# Minibinder design against RecX

Target sequence, regulatory protein RecX from Megasphaera: MINKEVYGKALRYLQVRFLSEGELVQKLNRYGAVEGDIAAVINKLKQERFIDDQRLALAVAEQYMKKKQYGRLYIVHKLKRRYLPIPSILSSLNERDIACQLVKKKFLQDDVDKKKIARYLTNRGFSVSIISEILHEYLY

Starting binder, 65 residues: GKLEKLTKQARIGSDLTEMFGAIMVAIDDDNSKAYKGAKKGYKISLAIFRELLKLAVEQLEKEAQ

Structures and binding outcomes here are all computer predictions, not laboratory measurements.

## The site

The binder lays two helices and their connecting loop across a mostly helical surface. Helix 1 meets target Phe18, Arg49, Phe50 and Arg55, and its far end and the loop reach target Glu62 and Lys66. Helix 2 shares the two target phenylalanines and runs along the target helix from Lys4 to Val16.

Each step edits the parent sequence, meaning the best design so far, and is compared with it. Edits always refer to binder positions.

## Near target Gln15 and Phe50

In step 1, Arg50Glu is predicted to lower affinity sharply. Binder Arg50, on helix 2, rests against target Gln15 and hydrogen-bonds to the backbone of target Gln15 and Val16. Glutamate is shorter, oppositely charged and unable to donate those bonds, which may explain why the variant has no reliable docked structure. The edit is dropped.

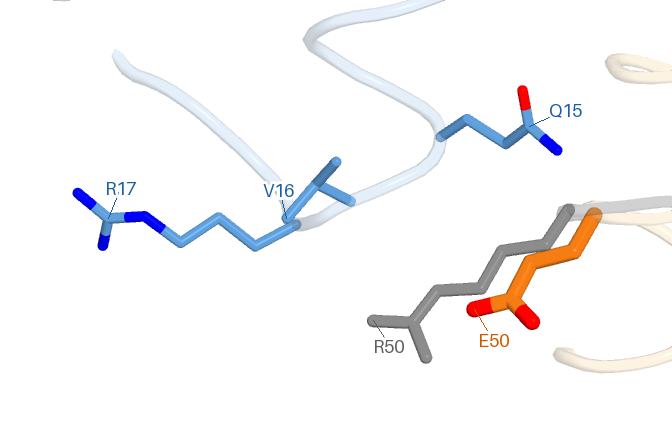
Arg50Glu laid onto the parent's pose near target Gln15, Val16 and Arg17, with the old side chain gray, the new one orange and target residues blue. In every panel, a dashed line is a polar contact in that particular model; some don't hold up in repeat predictions, and the text doesn't count them.

Step 2 is Ser14Met, and according to the prediction it binds better than the parent sequence. The helix 1 serine hydrogen-bonds to target Arg55, whereas methionine lies against target Phe18 and Phe50. A flexible, nonpolar chain suits aromatic rings, and covering them plausibly outweighs the lost bond here. Binder Val25 also gains contact with target Gln63 and Lys66. Met14 is carried forward.

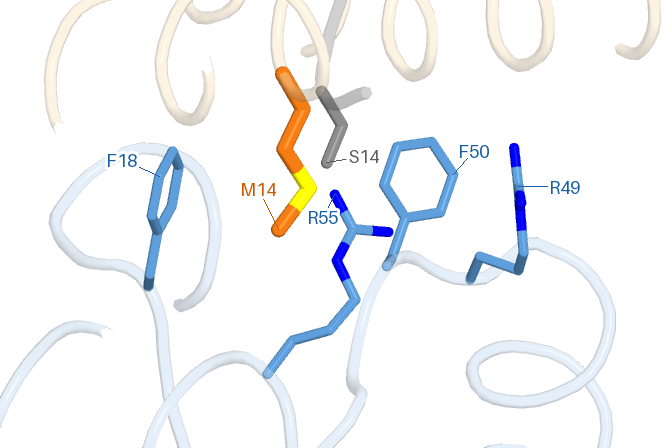
Ser14Met beside target Phe18, Arg49, Phe50 and Arg55.

Step 3 combines Lys5Glu, Met14Ser and Gly41Gln, probably giving a much worse binder. Positions 5 and 41 have no lasting target contact before or after. The restored serine only grazes target Phe18, Arg49 and Arg55, and binder Val25 loses its new contacts. Undoing the methionine likely contributes, but the other edits could matter too, perhaps through the binder's fold. None is kept.

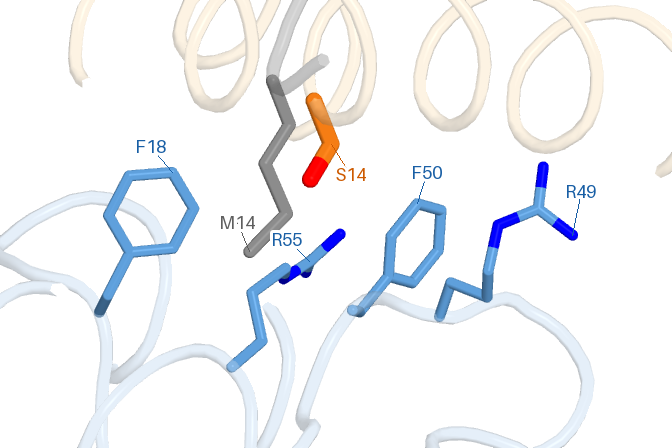
Met14Ser among target Phe18, Arg49, Phe50 and Arg55.

For step 4, Ala10Tyr with Lys54Arg and Glu61Asp, the computed verdict is strongly unfavorable. In the parent sequence, Ala10 sits against target Phe50, Lys54 brushes target Gln15, and Glu61 forms a salt bridge with target Arg12. The variant cannot be placed with confidence. Tyrosine may overfill the alanine's space, and aspartate may fall short of the arginine, but neither is tested alone. All three are discarded.

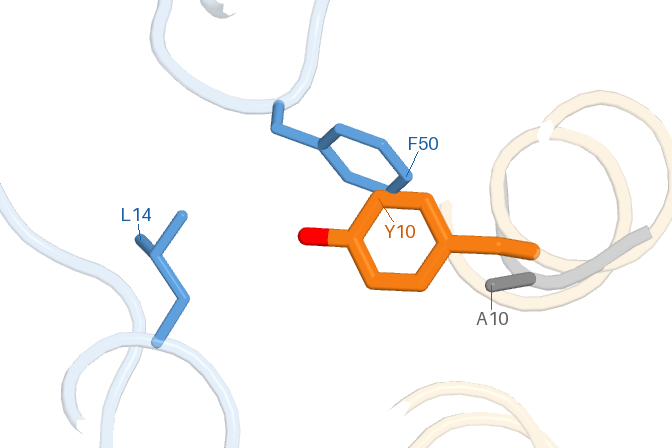
Ala10Tyr superposed on the parent's pose, near target Leu14 and Phe50.

## Along helix 2

In step 5, Glu51Asn is predicted to preserve affinity. Neither side chain holds a contact with the target, so removing this charge appears to matter little. Glu51 stays.

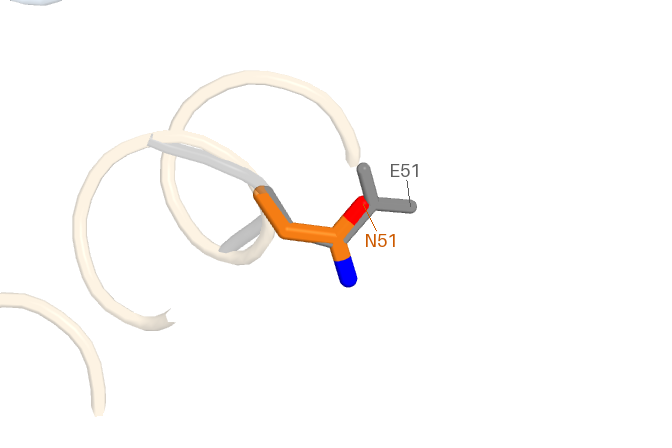
Glu51Asn, with no target residue close enough to draw.

Step 6 brings Val57Ala, Leu60Trp and Glu63Tyr, and the modelled variant binds far worse than the parent sequence. Binder Val57 touches target Leu11 and Arg12, while alanine keeps only Leu11. Tryptophan retains the leucine's contacts with target Lys4 and Tyr7 and adds target Lys44. Position 63 hardly meets target Lys4 in either form.

Contacts also change farther up the helix, where binder Leu46 leaves target Phe18 and Lys54 settles against target Gln15. Shrinking one side chain while enlarging its neighbor may reseat the helix, though no single edit can be blamed. The set is dropped.

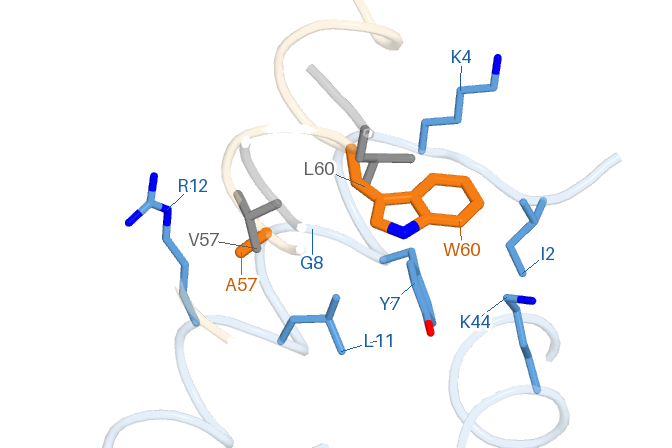
Leu60Trp and Val57Ala facing target Lys4, Tyr7, Leu11, Arg12 and Lys44.

## The loop and helix 1

Step 7, Asp28Glu, is probably a neutral change. The loop aspartate has no stable partner, and the longer glutamate only skims target Lys66 and Lys68. The charges are complementary, but such a glancing approach seems to add little. The parent sequence stands.

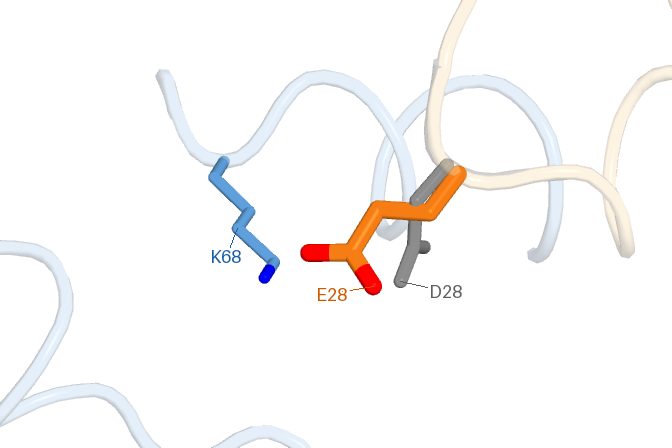
Asp28Glu near target Lys68.

For step 8, Glu18Tyr with Asp28Glu and Asp30Glu, the predicted binding verdict is favorable. Binder Glu18 lies against target Arg55 and forms a salt bridge with it. Tyrosine gives up the bridge but spreads across target Phe18, Arg55, Leu56 and Ala59, a largely nonpolar patch where a ring can also lie along the arginine. In the loop, Glu30 keeps the aspartate's salt bridge to target Lys66 and adds packing against it, while Glu28 just reaches target Lys68.

Since Asp28Glu alone is neutral, positions 18 and 30 are the likelier sources of the gain, though their shares are unknown. All three edits are carried forward.

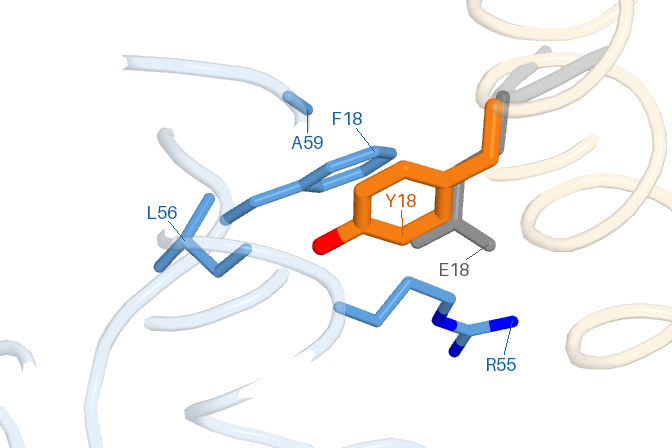
Glu18Tyr beside target Phe18, Arg55, Leu56 and Ala59.

In step 9, Met24Tyr leaves predicted affinity about the same. Binder Met24, late in helix 1, hydrogen-bonds through its backbone to target Lys66. Tyrosine makes only slight contact with target Gln63 and Lys66, and binder Val25 loses target Gln63. These changes seem affordable, but the ring brings no benefit and is not kept.

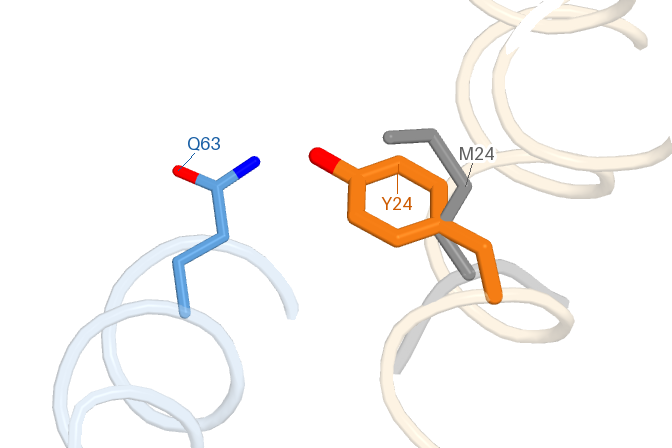
Met24Tyr near target Gln63.

Step 10 combines Ile12Val, Met14Ser and Tyr18Phe, and is expected to bind much like the parent sequence. Position 12 stays off the interface. The binder's new phenylalanine covers the same target patch as tyrosine, suggesting that the ring matters more than the hydroxyl. Ser14 trades aromatic packing for hydrogen bonds to target Arg55 and the backbone of target Arg49, while binder Asp15 gains a salt bridge to that same Arg49. These polar contacts may offset the missing methionine. The parent sequence is retained.

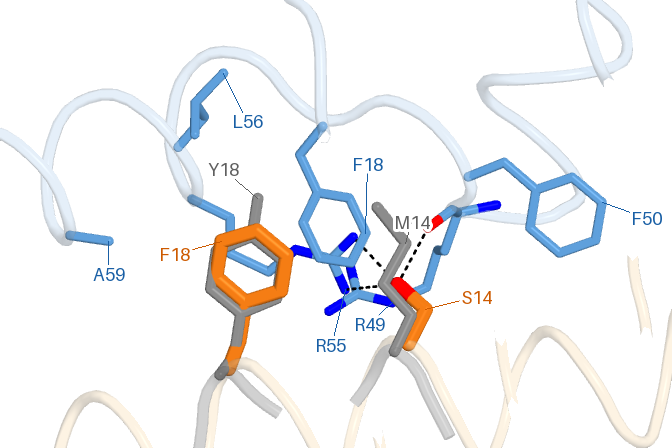
Tyr18Phe and Met14Ser with target Phe18, Arg49, Phe50, Arg55, Leu56 and Ala59.

## Around target Phe18 and Gln15

Step 11, Leu46Ile, probably makes no real difference to binding. The helix 2 leucine touches target Phe18, and isoleucine loses that contact. Binder residues 14, 17, 18 and 49 also cover this ring, which may make Leu46 dispensable. The edit is not adopted.

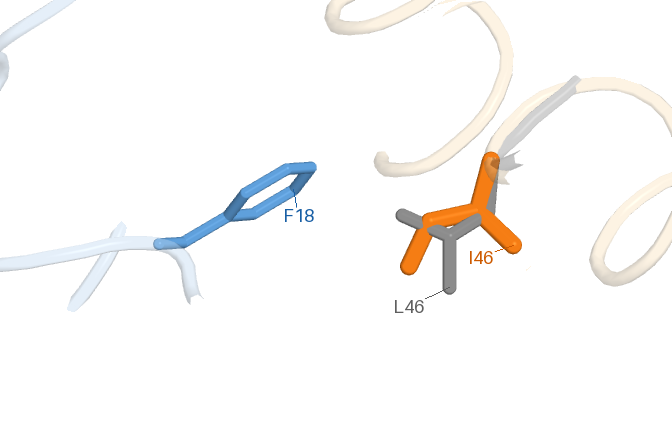
Leu46Ile near target Phe18.

For step 12, Leu46Phe, the computed verdict is neutral. The larger side chain keeps target Phe18 and adds target Arg17, while binder Arg50 loses part of its hydrogen bonding to target Gln15 and Val16. Gain and loss may cancel, or this position may simply count for little, as the isoleucine result suggests. Leu46 stays.

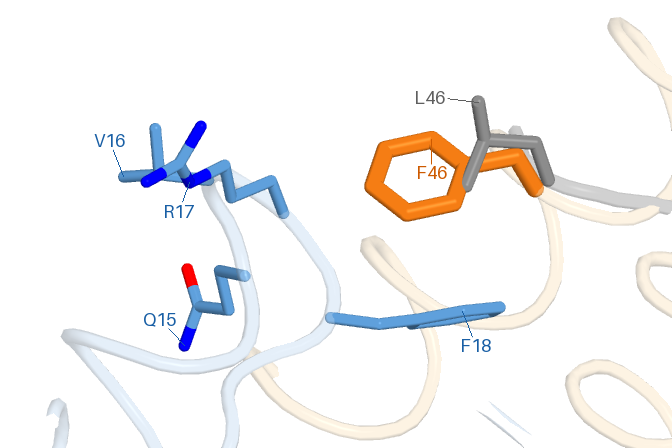
Leu46Phe beside target Gln15, Val16, Arg17 and Phe18.

In step 13, Tyr18Gly, Val25Glu and Leu53Tyr together are predicted to lower affinity greatly. No dependable pose emerges, so explanations rest on the parent sequence. Glycine removes the ring at position 18 and tends to destabilize helices. Glutamate replaces a valine that packs against target Glu62, Gln63 and Lys66, potentially bringing like charges together. Tyrosine may crowd the space that Leu53 fills among target Leu11, Leu14, Gln15 and Phe50. Any of these could be responsible, and none is kept.

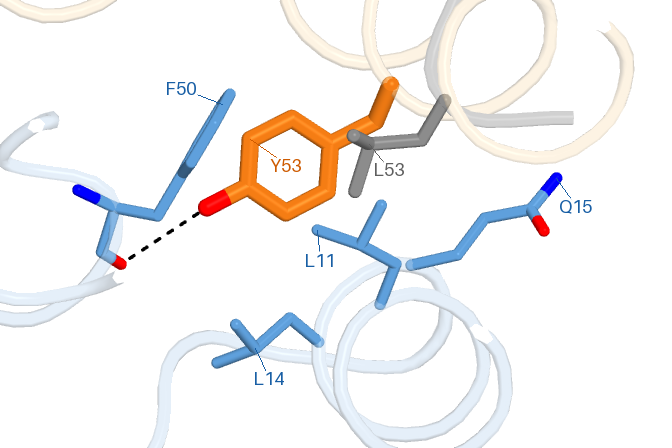
Leu53Tyr among target Leu11, Leu14, Gln15 and Phe50.

Step 14 introduces Gly13Asn, Gly41Met and Leu52Asn, and by prediction binds about as well as the parent sequence. None of these positions engages the target before or after, which likely explains the tolerance. Small shifts elsewhere, including a salt bridge from binder Glu63 to target Lys4, bring no net gain. The edits are set aside.

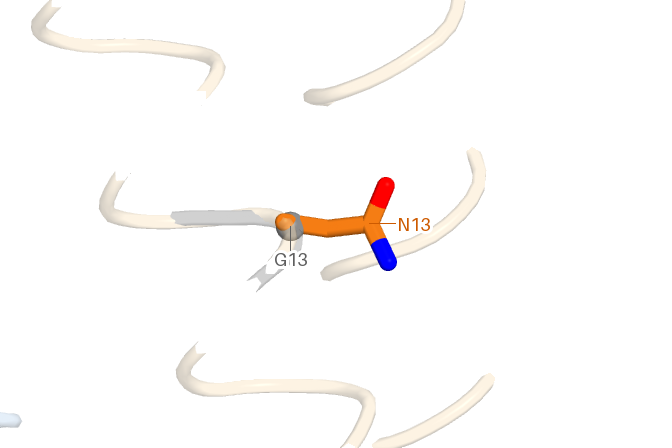
Gly13Asn, with no target residue near enough to show.

Step 15 is Met14Ser alone, probably a neutral change. Serine exchanges packing on target Phe18 and Phe50 for a hydrogen bond to target Arg55, and binder Arg11 moves from target Phe50 to Glu48. The same exchange run the other way helps in step 2, so methionine's predicted value appears to depend on context. Binder Tyr18 now also covers target Phe18 and may make it partly redundant. Met14 remains.

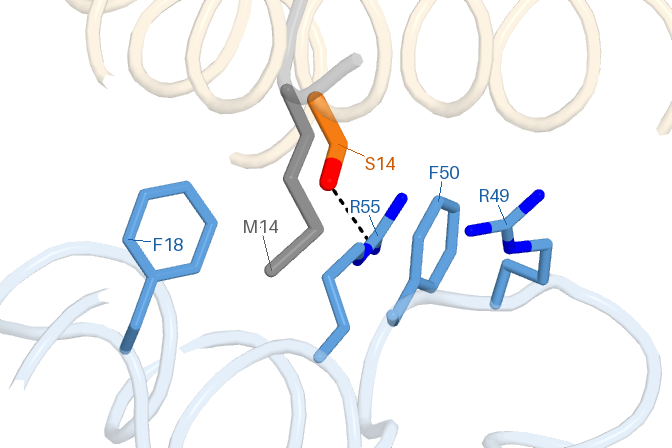
Met14Ser next to target Phe18, Arg49, Phe50 and Arg55.

For step 16, Phe49Tyr, the modelled verdict on binding is neutral. Both rings lie against target Leu14, Phe18 and Phe50, and the hydroxyl adds a hydrogen bond to the backbone of target Leu14. That bond may only repay the cost of taking a polar group out of water. Phe49 stays.

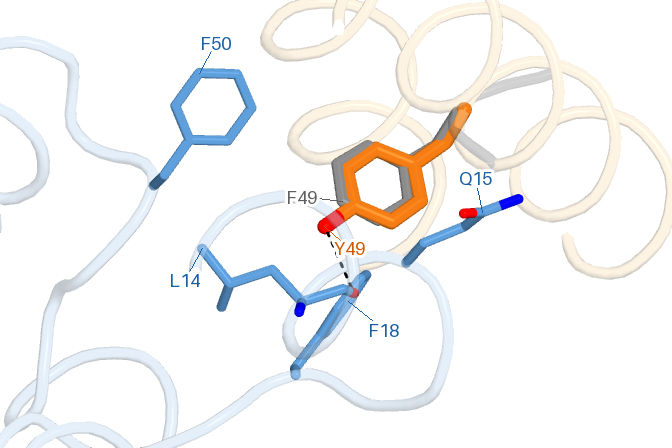
Phe49Tyr among target Leu14, Gln15, Phe18 and Phe50.

In step 17, Lys54Gln is predicted to preserve affinity. Lysine scarcely touches target Gln15, while glutamine hydrogen-bonds to it. Water can satisfy such amides too, which may be why nothing is gained. Lys54 stays.

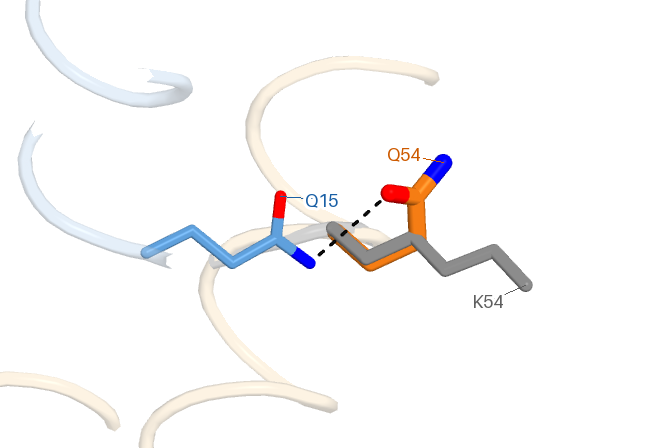
Lys54Gln beside target Gln15.

## The resulting complex

The best design comes from step 8 and carries Ser14Met, Glu18Tyr, Asp28Glu and Asp30Glu. It is predicted to bind far better than the starting binder, with a confidently modelled interface.

Final sequence: GKLEKLTKQARIGMDLTYMFGAIMVAIEDENSKAYKGAKKGYKISLAIFRELLKLAVEQLEKEAQ

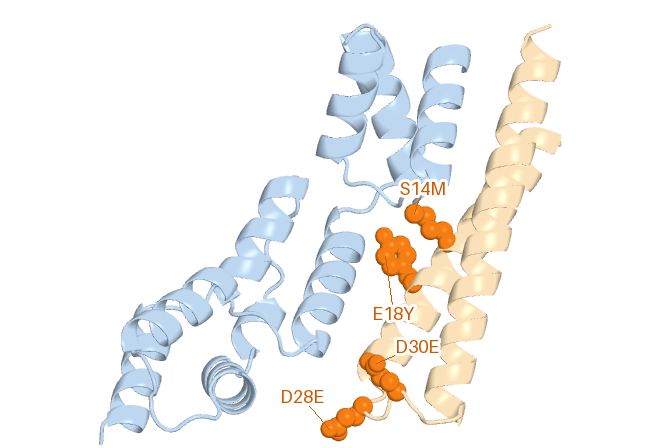
The whole final complex, with the target pale blue, the binder pale orange and side chains that differ from the start as orange spheres.

## What RecX wants from a binder

The predictions favor nonpolar cover over target Phe18 and Phe50 and the neighboring Leu56 and Ala59. On helix 1, that means an aromatic ring at binder position 18, either tyrosine or phenylalanine. Methionine at 14 helps in the starting background, though serine does about as well in the final one. On helix 2, position 49 accepts either ring, and Leu53, Val57 and Leu60 continue the nonpolar stripe toward target Leu11 and Tyr7.

Around this core, the favored design has Arg50 donating hydrogen bonds to the target backbone at Gln15 and Val16, and Val25 packed near target Glu62. Its acidic Asp15, Glu30 and Glu61 pair with target Arg55, Lys66 and Arg12, respectively.

The clearest thing to avoid is glutamate at binder position 50. Bulky rings at 10, 53 or 60, loss of the ring at 18, an acid at 25 and shorter side chains at 57 or 61 are also suspect, although each appears only within a combination of edits. The substitutions tried at 24, 46 and 51, and extra hydrogen bonds from 49 or 54, are tolerated but bring no predicted gain.